Student: The target is the flagellar biosynthesis protein FlgN from Clostridiaceae.

Target sequence: MSKSVEQLITVLKREYDIYRDYIDLAKKKKEIIIKGNIKELDHITGLEQDMILNMGKVDKIRVAIVGNLLNELKVKEVGSIGELVPYLEEQDRSKLIGLKDKLDKVLQEIQELNELNGKLIQQSLEYIDFNINLATSANTQGSTYGNRADEKNVKNKPNVFDVKI

Starting binder: MSLIELKIAVLIAIAAQLKTMIMFYLFLKPIAKNMKGDDDLADKHEKRADELKEEREETKRAIEEAKKQ

Co-folded model of the target and the binder:
């Protein structure tokens, strides 16, 4: 096993661990969005951004390791880790395929969580906009109609973010 | 916190979420692609990242508009 292959296996394991940690944070972020606590949301978003910066640094290290490995193998370029596999010894291929399969699954889970969290925050924005419009209409409507017992148009949503800390 | 202040805070959170999603689609490309249907998957990731970049720019404009209120 070459030094560069050993380094690649090591950095991929580190990326997997970092991505697992991100999943835990993204699930926690989902719960915070549902609770509607804006201060908690701001805090966890900061933690998330710190993780993304760290991931970017590890990503650059992996790119450099792959570059060194390609030079050792006298391969000009590959577009992905899977394209490296045919150039490696059998035991190294097995390890990389196993790591890639784990990374594929964890990254797919991350995509699903991030898309869901994006939709949930967007729904919260729509609810805030609805409440802004309702508050404006209530000032005019309360002055004009004078009767609040007739509440056929009032819909309360439970997921308004807390206006207090 | 007023409803307008809350809206600005949520818009900022949306912009951060979109940035995160863009970064993950870019991270995915060299790791996940290349098996079956690699061309389609890589194109989908790039297309999705471009859509998210546009949504993020729209969100940034919405923040500036809300600050005027």
């Amino acid at each position: 096993m070459s030094k560069s292959v050993e380094q690649l296996i090591t950095v991929l394991k580190r990326e997997y661990d970092i991505y697992r940690d991100y999943i835990d944070l993204a699930k926690k972020k989902k719960e915070i969005i549902i609770k509607g606590n804006i201060k908690e949301l701001d805090h966890i978003t900061g933690l998330e951004q710190d993780m993304i910066l760290n991931m970017g640094k590890v990503d650059k290290i992996r790119v450099a390791i792959v570059g060194n490995l390609l030079n050792e193998l006298k391969v000009k370029e590959v577009g992905s880790i899977g394209e490296l596999v045919p150039y490696l010894e059998e035991q190294d291929r097995s390890k990389l395929i196993g790591l890639k399969d784990k990374l594929d699954k964890v990254l797919q889970e991350i995509q699903e969580l991030n898309e869901l969290n994006g939709k949930l925050i967007q729904q919260s924005l729509e609810y805030i906009d609805f409440n802004i419009n309702l508050a404006t209409s209530a000032n005019t409507q309360g002055s004009t109609y004078g009767n609040r017992a007739d509440e056929k148009n009032v819909k309360n949503k439970p997921n308004v973010f807390d206006v207090k800390i | 916190m007023s409803l307008i202040e809350l809206k600005i805070a949520v818009l900022i959170a949306i912009a951060a979420q979109l940035k995160t999603m863009i970064m993950f689609y870019l991270f995915l490309k060299p790791i996940a692609k290349n098996m079956k249907g690699d061309d389609d998957l890589a194109d989908k990731h790039e297309k999705r990242a471009d859509e998210l970049k546009e949504e993020r720019e729209e969100t940034k404009r919405a923040i500036e508009e809300a600050k005027k209120q």

Tutor: All structures and binding effects here are computational predictions, with no experimental measurements behind them.

Student: Does L11F+F27Y+I31T tend to improve or spoil binding? Binder Leu11 touches target Leu125, Phe27 meets target Met55, Gly56 and Asp59, and Ile31 meets target Leu103 and Leu107.

Tutor: It is predicted to spoil it badly, and no reliable pose emerges. Polar threonine may suit those leucines poorly, but the three mutations can't be separated.

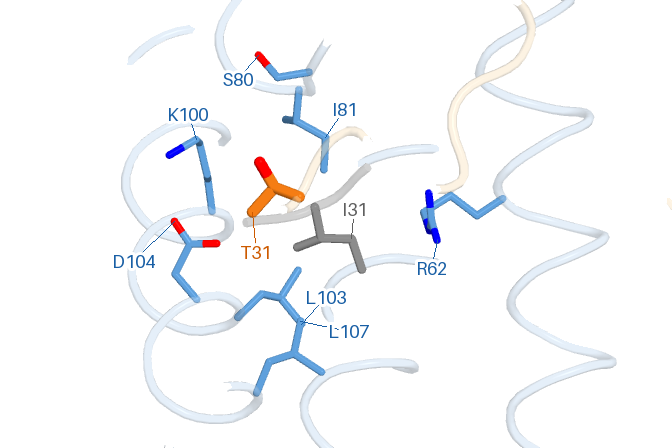
I31T near target Leu103 and Leu107, with the old side chain gray, the new orange and target residues blue. The close-ups each come from a single predicted structure, whose polar contacts are dashed; a bond that most other predictions lack is treated as absent in the text.

Student: Tell me whether I31V, beside those same leucines, affects binding.

Tutor: It seems to: predicted binding improves greatly, making this the parent sequence. Val31 only grazes target Arg62, Asp104 and Leu107, but binder Tyr25 gains a hydrogen bond to target Gln111, and binder Asn34 and Met35 engage target Ile81. A smaller nonpolar side chain may let the helix settle better.

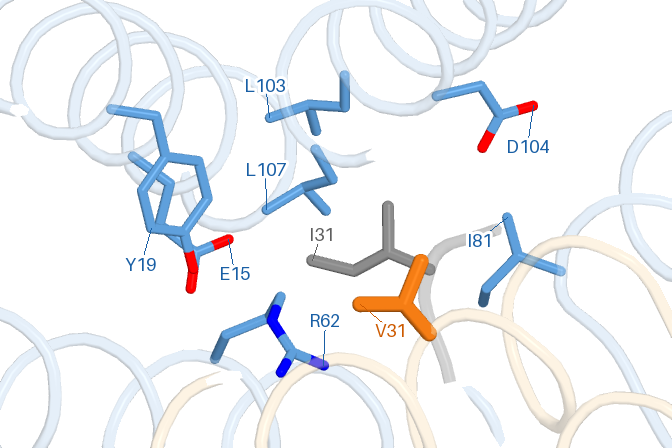
I31V near target Arg62, Asp104 and Leu107.

Student: Evaluate Q17I against the parent sequence. Gln17 hydrogen-bonds to the target's Lys29 and Asn114 backbone, and rests against its Asn117, Gly118 and Ile121.

Tutor: It is expected to underperform severely. No dependable pose remains, probably because isoleucine's side chain cannot supply those hydrogen bonds.

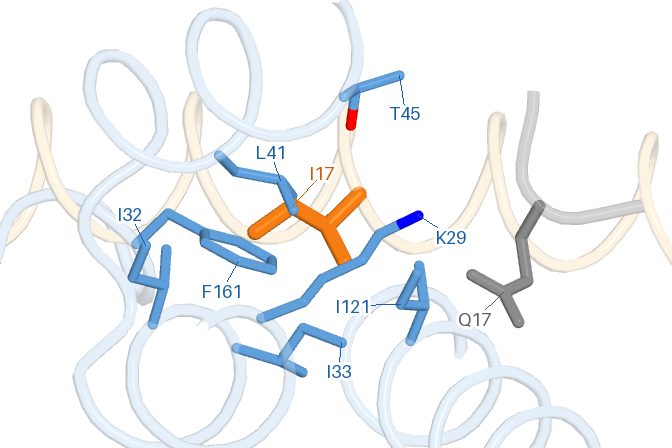
Q17I laid onto the earlier pose, near target Lys29 and Ile121.

Student: How does F24V+N34Q+H45L change affinity? Phe24 contacts target Tyr19, Tyr22, Met55 and Ile110, Asn34 shares a backbone hydrogen bond with target Ile81, and His45 brushes target Gln111.

Tutor: It lowers predicted affinity. Val24 meets target Ile52 and Asn114 instead, Gln34 keeps the backbone bond and adds a hydrogen bond to target Arg62, and Leu45 still brushes Gln111. Losing the ring may underfill a hydrophobic patch, though that mutation isn't isolated.

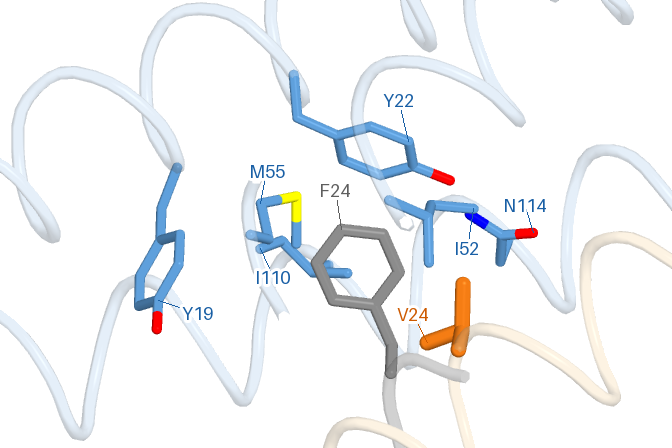
F24V near target Tyr19, Tyr22, Ile52 and Met55.

Student: Does N34M, at that backbone bond to target Ile81, help or hurt?

Tutor: It hurts modelled binding greatly, leaving no trustworthy pose. Methionine has the same backbone, so that bond doesn't explain it; perhaps the site prefers a polar side chain.

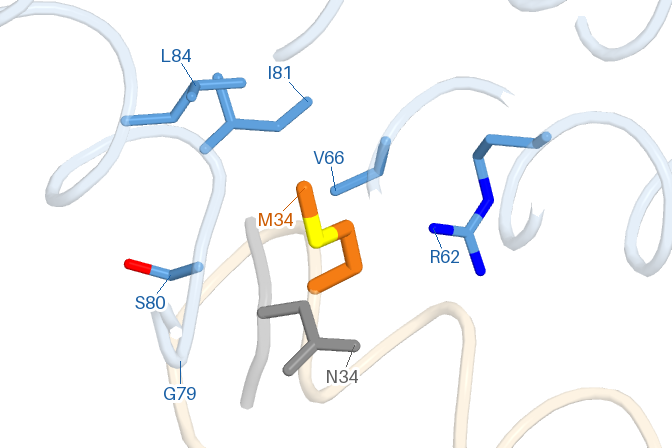
N34M near target Arg62 and Ile81.

Student: Tell me whether T20K+M21Y+F24W matters. Thr20 touches target Glu48 and Ile52, Met21 touches target Asn114 and Glu115, and Phe24 occupies its hydrophobic patch.

Tutor: Predicted binding weakens sharply. The pose shifts: Lys20 has no stable partner, Tyr21 reaches target Leu41, Asp42 and Thr45, and Trp24 moves to target Glu48 and Ile52. Together, the larger side chains may not fit the original arrangement.

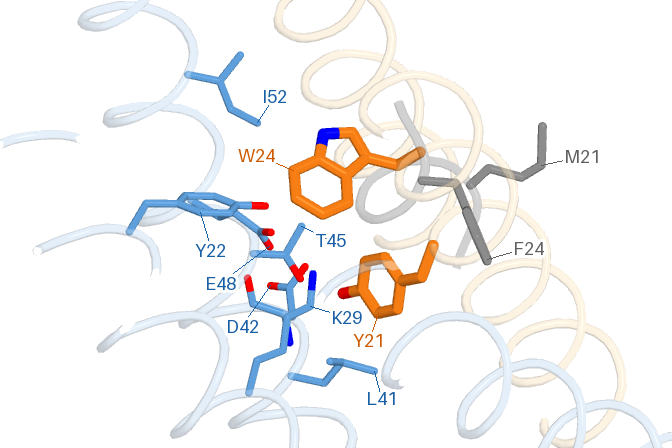
F24W and M21Y near target Leu41, Asp42 and Ile52, with the old binder laid onto the new pose.

Student: How does G37H compare with the parent sequence? Gly37 sits in a binder loop, just brushing target Ser80.

Tutor: It is predicted to fall far short. His37 finds no lasting contact, and the loop may need glycine's unusual backbone freedom.

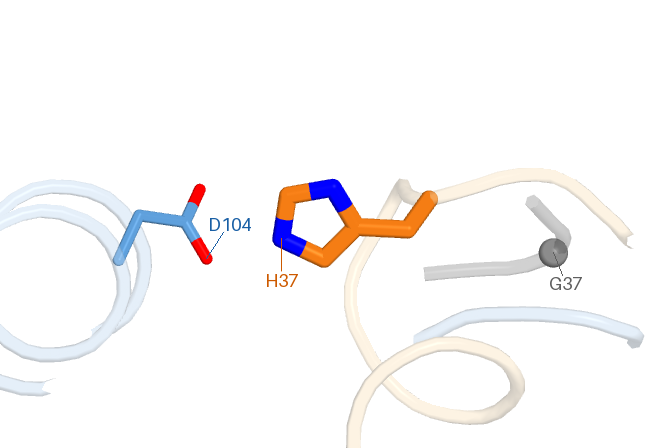
G37H near target Asp104, with the old binder laid onto the new pose.

Student: How does L3E+M23V+M35D change affinity? Leu3 contacts target Asn131 and Ile132, Met23 target Ile52, and Met35 target Ile81 and Lys100.

Tutor: Computed affinity drops steeply. Glu3 keeps Ile132 and Val23 keeps Ile52, but Asp35 disengages, and the backbone bond to Ile81 passes from binder Asn34 to Pro30. A short, charged aspartate plausibly cannot replace methionine's packing, though all three may contribute.

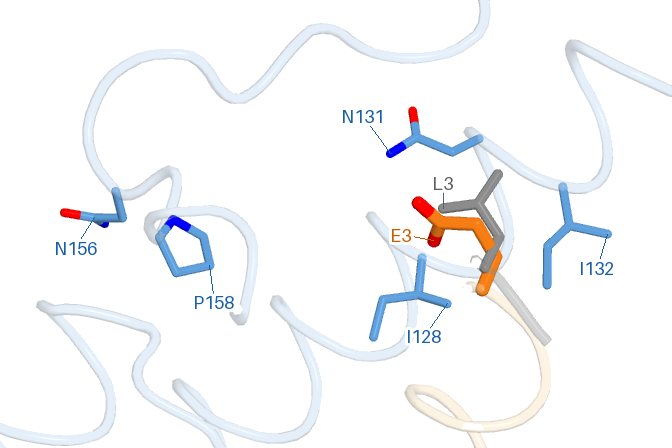
L3E near target Asn131 and Ile132.

Student: Does N34H improve or spoil binding, given Asn34's backbone bond to target Ile81?

Tutor: It improves predicted binding and joins the parent sequence. His34 only lightly touches target Arg62, Gly79, Ser80 and Ile81, while binder Met35 now makes the backbone bond to Ile81. The benefit may come from repositioning its neighbours.

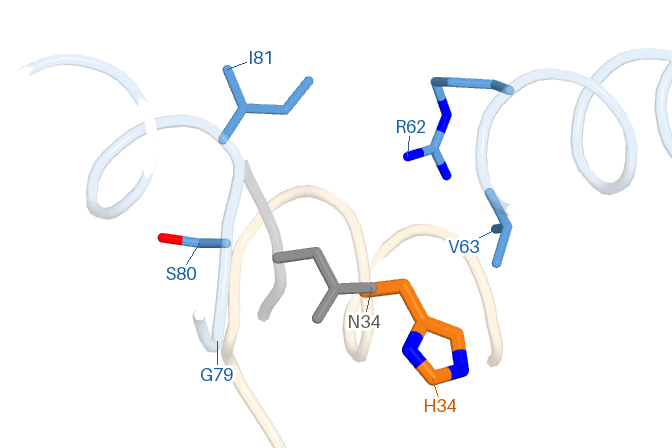
N34H near target Arg62, Gly79, Ser80 and Ile81.

Student: Tell me whether E46S affects binding. Glu46, on the binder's second helix, has no stable target contact.

Tutor: It doesn't appear to in the predictions. Ser46 also stays clear of the target, which probably explains the tolerance.

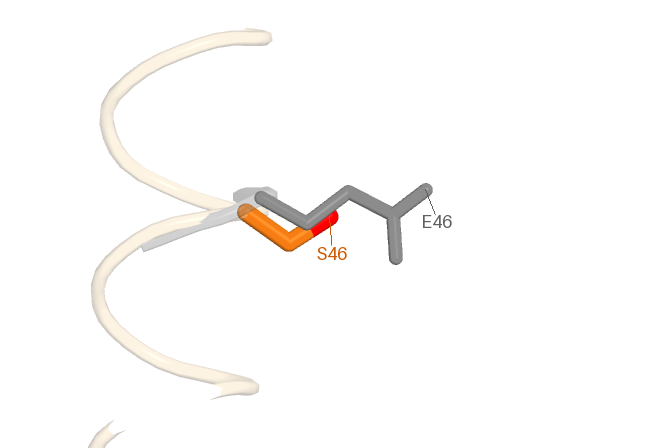
E46S, with no target residue close enough to draw.

Student: Evaluate K7R+F27H+L28P. Lys7 forms a salt bridge with target Asp129, Phe27 lies against target Tyr19 and Met55 among others, and Leu28 touches target Leu107.

Tutor: This mutant is expected to underperform badly, with no convincing pose. Proline likely disrupts the binding helix, although the other mutations could share the blame.

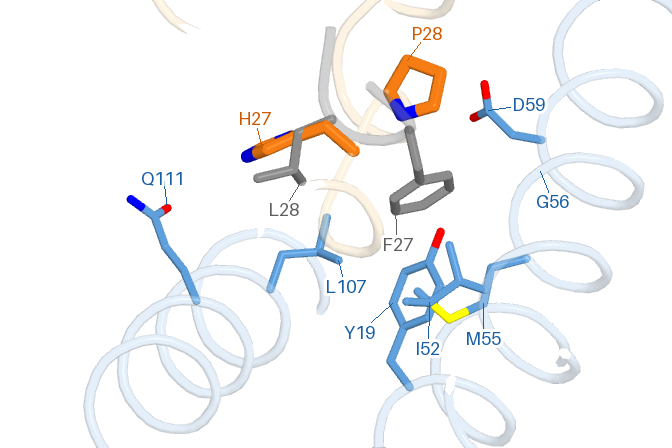
F27H and L28P laid onto the earlier pose, near target Met55 and Leu107.

Student: How does G37Q change affinity? Gly37 now shares a backbone hydrogen bond with target Gly79.

Tutor: It greatly lowers predicted affinity. Gln37 loses that bond and holds no other contact. As with histidine, the loop seems to need glycine's flexibility.

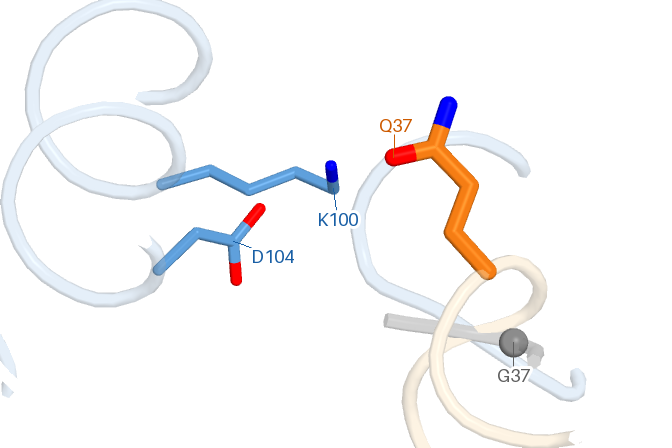
G37Q near target Lys100 and Asp104, with the old binder laid onto the new pose.

Student: Does I14L+F27E+M35W help or hurt? Ile14 contacts target Ile121, Gln122 and Leu125, Phe27 the patch around target Met55, and Met35 target Arg62, Ile81 and Leu103.

Tutor: Neither, by prediction, so the parent sequence stays. Leu14 keeps only Ile121 and Glu27 merely skims its patch, while Trp35 adds target Leu12, Lys100 and a hydrogen bond to Asp104. Gains and losses may cancel.

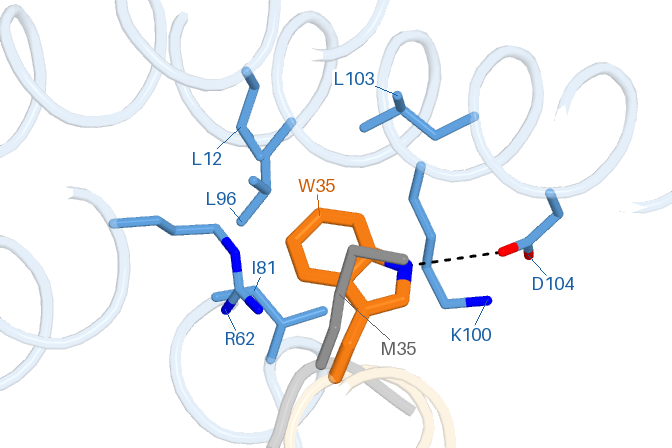
M35W near target Leu12, Ile81 and Asp104.

Student: Tell me whether M23H matters. Met23 lies against target Gln49, Ile52 and Leu53.

Tutor: Modelled binding hardly changes. His23 only grazes Ile52, suggesting methionine's packing here contributes little.

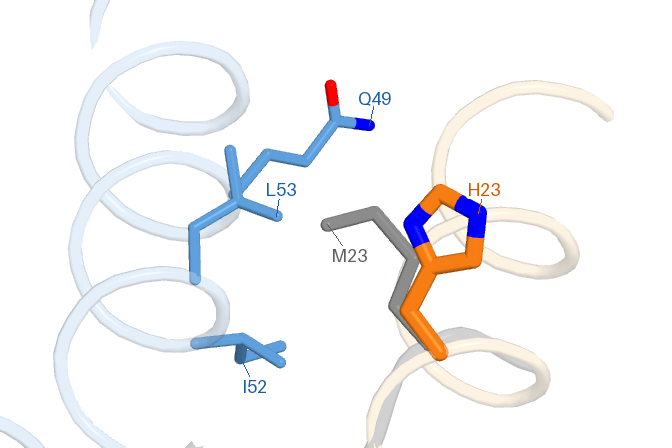
M23H near target Gln49, Ile52 and Leu53.

Student: Evaluate L11R+M23R+K36E. Leu11 touches target Leu125, Met23 the same trio, and Lys36 target Asp104.

Tutor: It is predicted to match the parent sequence. Arg11 keeps Leu125 and Arg23 keeps target Ile52. Glu36 forms a salt bridge with target Lys100, perhaps offset by repulsion from Asp104.

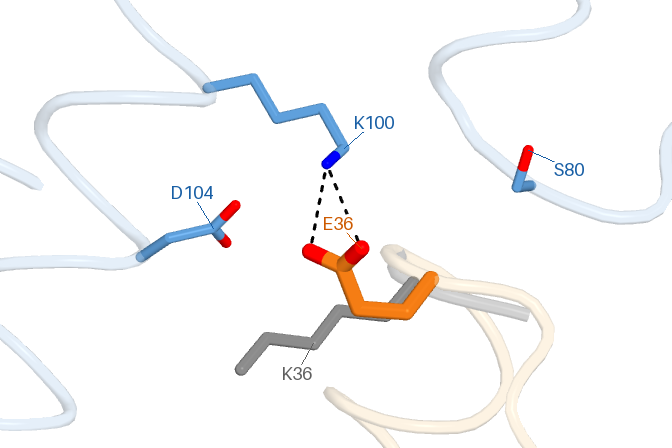
K36E near target Lys100 and Asp104.

Student: How does I14A+L26G+K36F change affinity? Ile14 meets target Ile121, Gln122 and Leu125, Leu26 has no regular partner, and Lys36 meets target Asp104.

Tutor: It raises predicted affinity, and all three enter the parent sequence. Ala14 barely reaches its old partners, Gly26 makes no contact, and Phe36 lies against target Lys100, Leu103 and Asp104. The ring's broader packing may help, but no mutant isolates it.

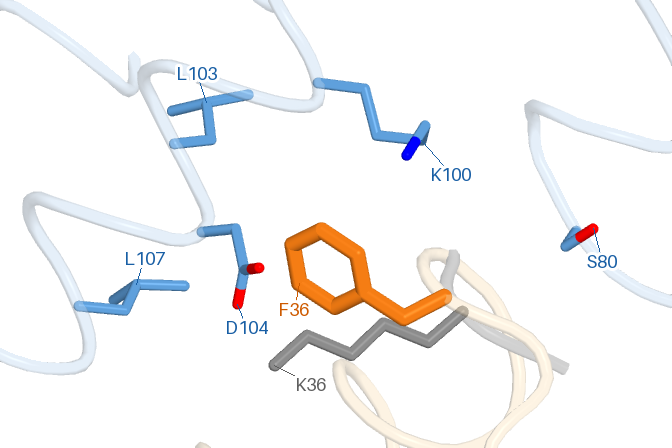
K36F near target Lys100, Leu103 and Asp104.

Student: Does T20Y+Y25S+F27Y improve or spoil binding? Thr20 hydrogen-bonds to target Gln49, Tyr25 to target Gln111 and Glu115, and Phe27 touches target Tyr19, Met55 and Gly56.

Tutor: It is predicted to spoil it severely. Tyr20 hydrogen-bonds to target Thr45 and Gln49, and Tyr27 to Gly56, but Ser25 loses contact. Serine is probably too short, and added bulk at the other positions may also cost.

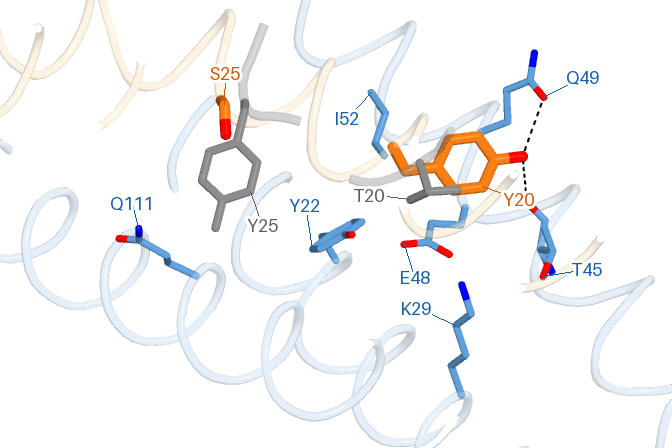
T20Y and Y25S near target Thr45, Gln49 and Gln111.

Student: Tell me whether T20S affects binding. Besides bonding to target Gln49, Thr20 rests on target Glu48.

Tutor: Computed binding stays about level. Ser20 hydrogen-bonds to both, so a small hydroxyl side chain seems sufficient.

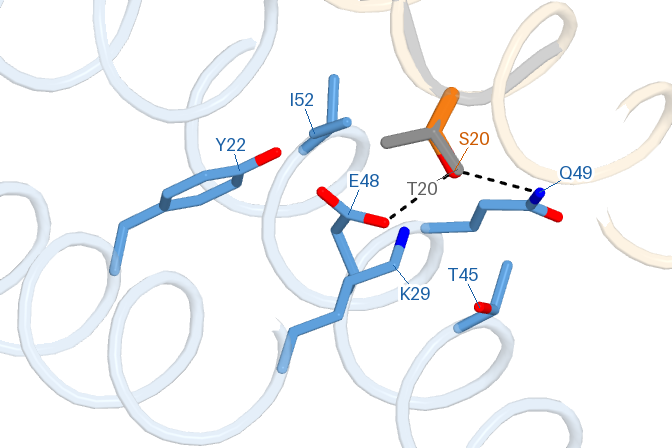
T20S near target Glu48 and Gln49.

Student: Evaluate L6F, where Leu6 contacts target Ile128.

Tutor: It is expected to match the parent sequence. Phe6 keeps Ile128 and adds target Ile38; either hydrophobic residue apparently serves.

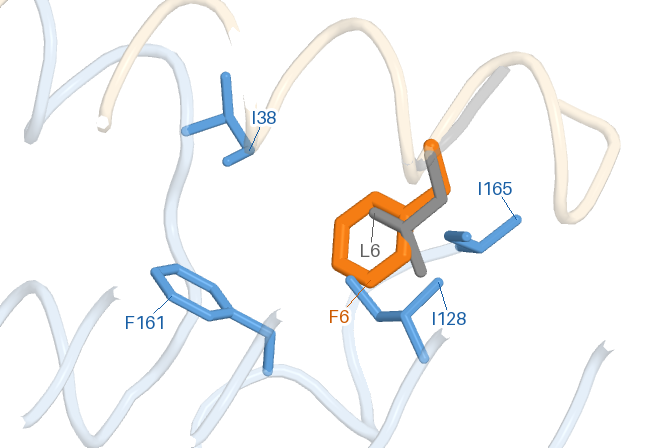
L6F near target Ile38 and Ile128.

Student: Which design comes out best?

Tutor: The one carrying I14A+L26G+I31V+N34H+K36F, predicted to bind far better than the start: MSLIELKIAVLIAAAAQLKTMIMFYGFLKPVAKHMFGDDDLADKHEKRADELKEEREETKRAIEEAKKQ

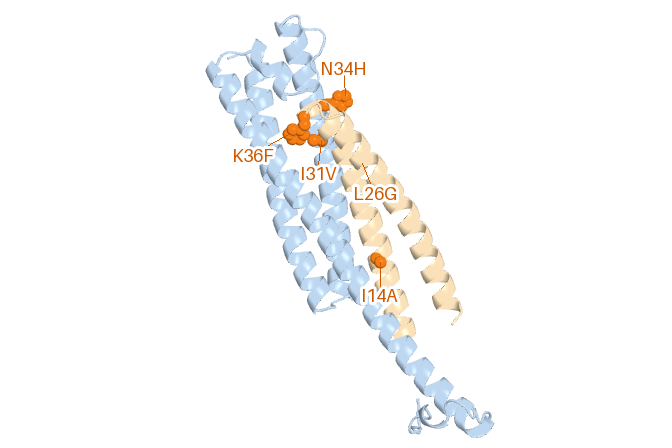
The final complex, with the target pale blue, the binder pale orange and the changed side chains as orange spheres.

Student: What does this target want from a binder?

Tutor: The predictions favor a long helix combining hydrophobic packing with polar anchors. Binder Leu3, Leu6 and Val10 cover the target's Leu125, Ile128 and Ile132, while binder Phe24 and Leu28 cover its Met55, Ile110 and Leu107. Binder Gln17 hydrogen-bonds to target Lys29 and Asn114, and binder Tyr25 to target Gln111 and Glu115. Binder Lys7 and Arg48 form salt bridges with target Asp129 and Glu115.

Elsewhere on the binder, they favor a small hydroxyl residue at 20, valine at 31, histidine at 34, large hydrophobic side chains at 35 and probably 36, and glycine at 37. Positions 14, 23 and 46 look tolerant. They disfavor a hydrophobic replacement for Gln17, methionine at 34 and replacing Gly37. Less certainly, since these came in combinations, they also disfavor resizing Phe24, shortening Tyr25, aspartate at 35 and proline at 28.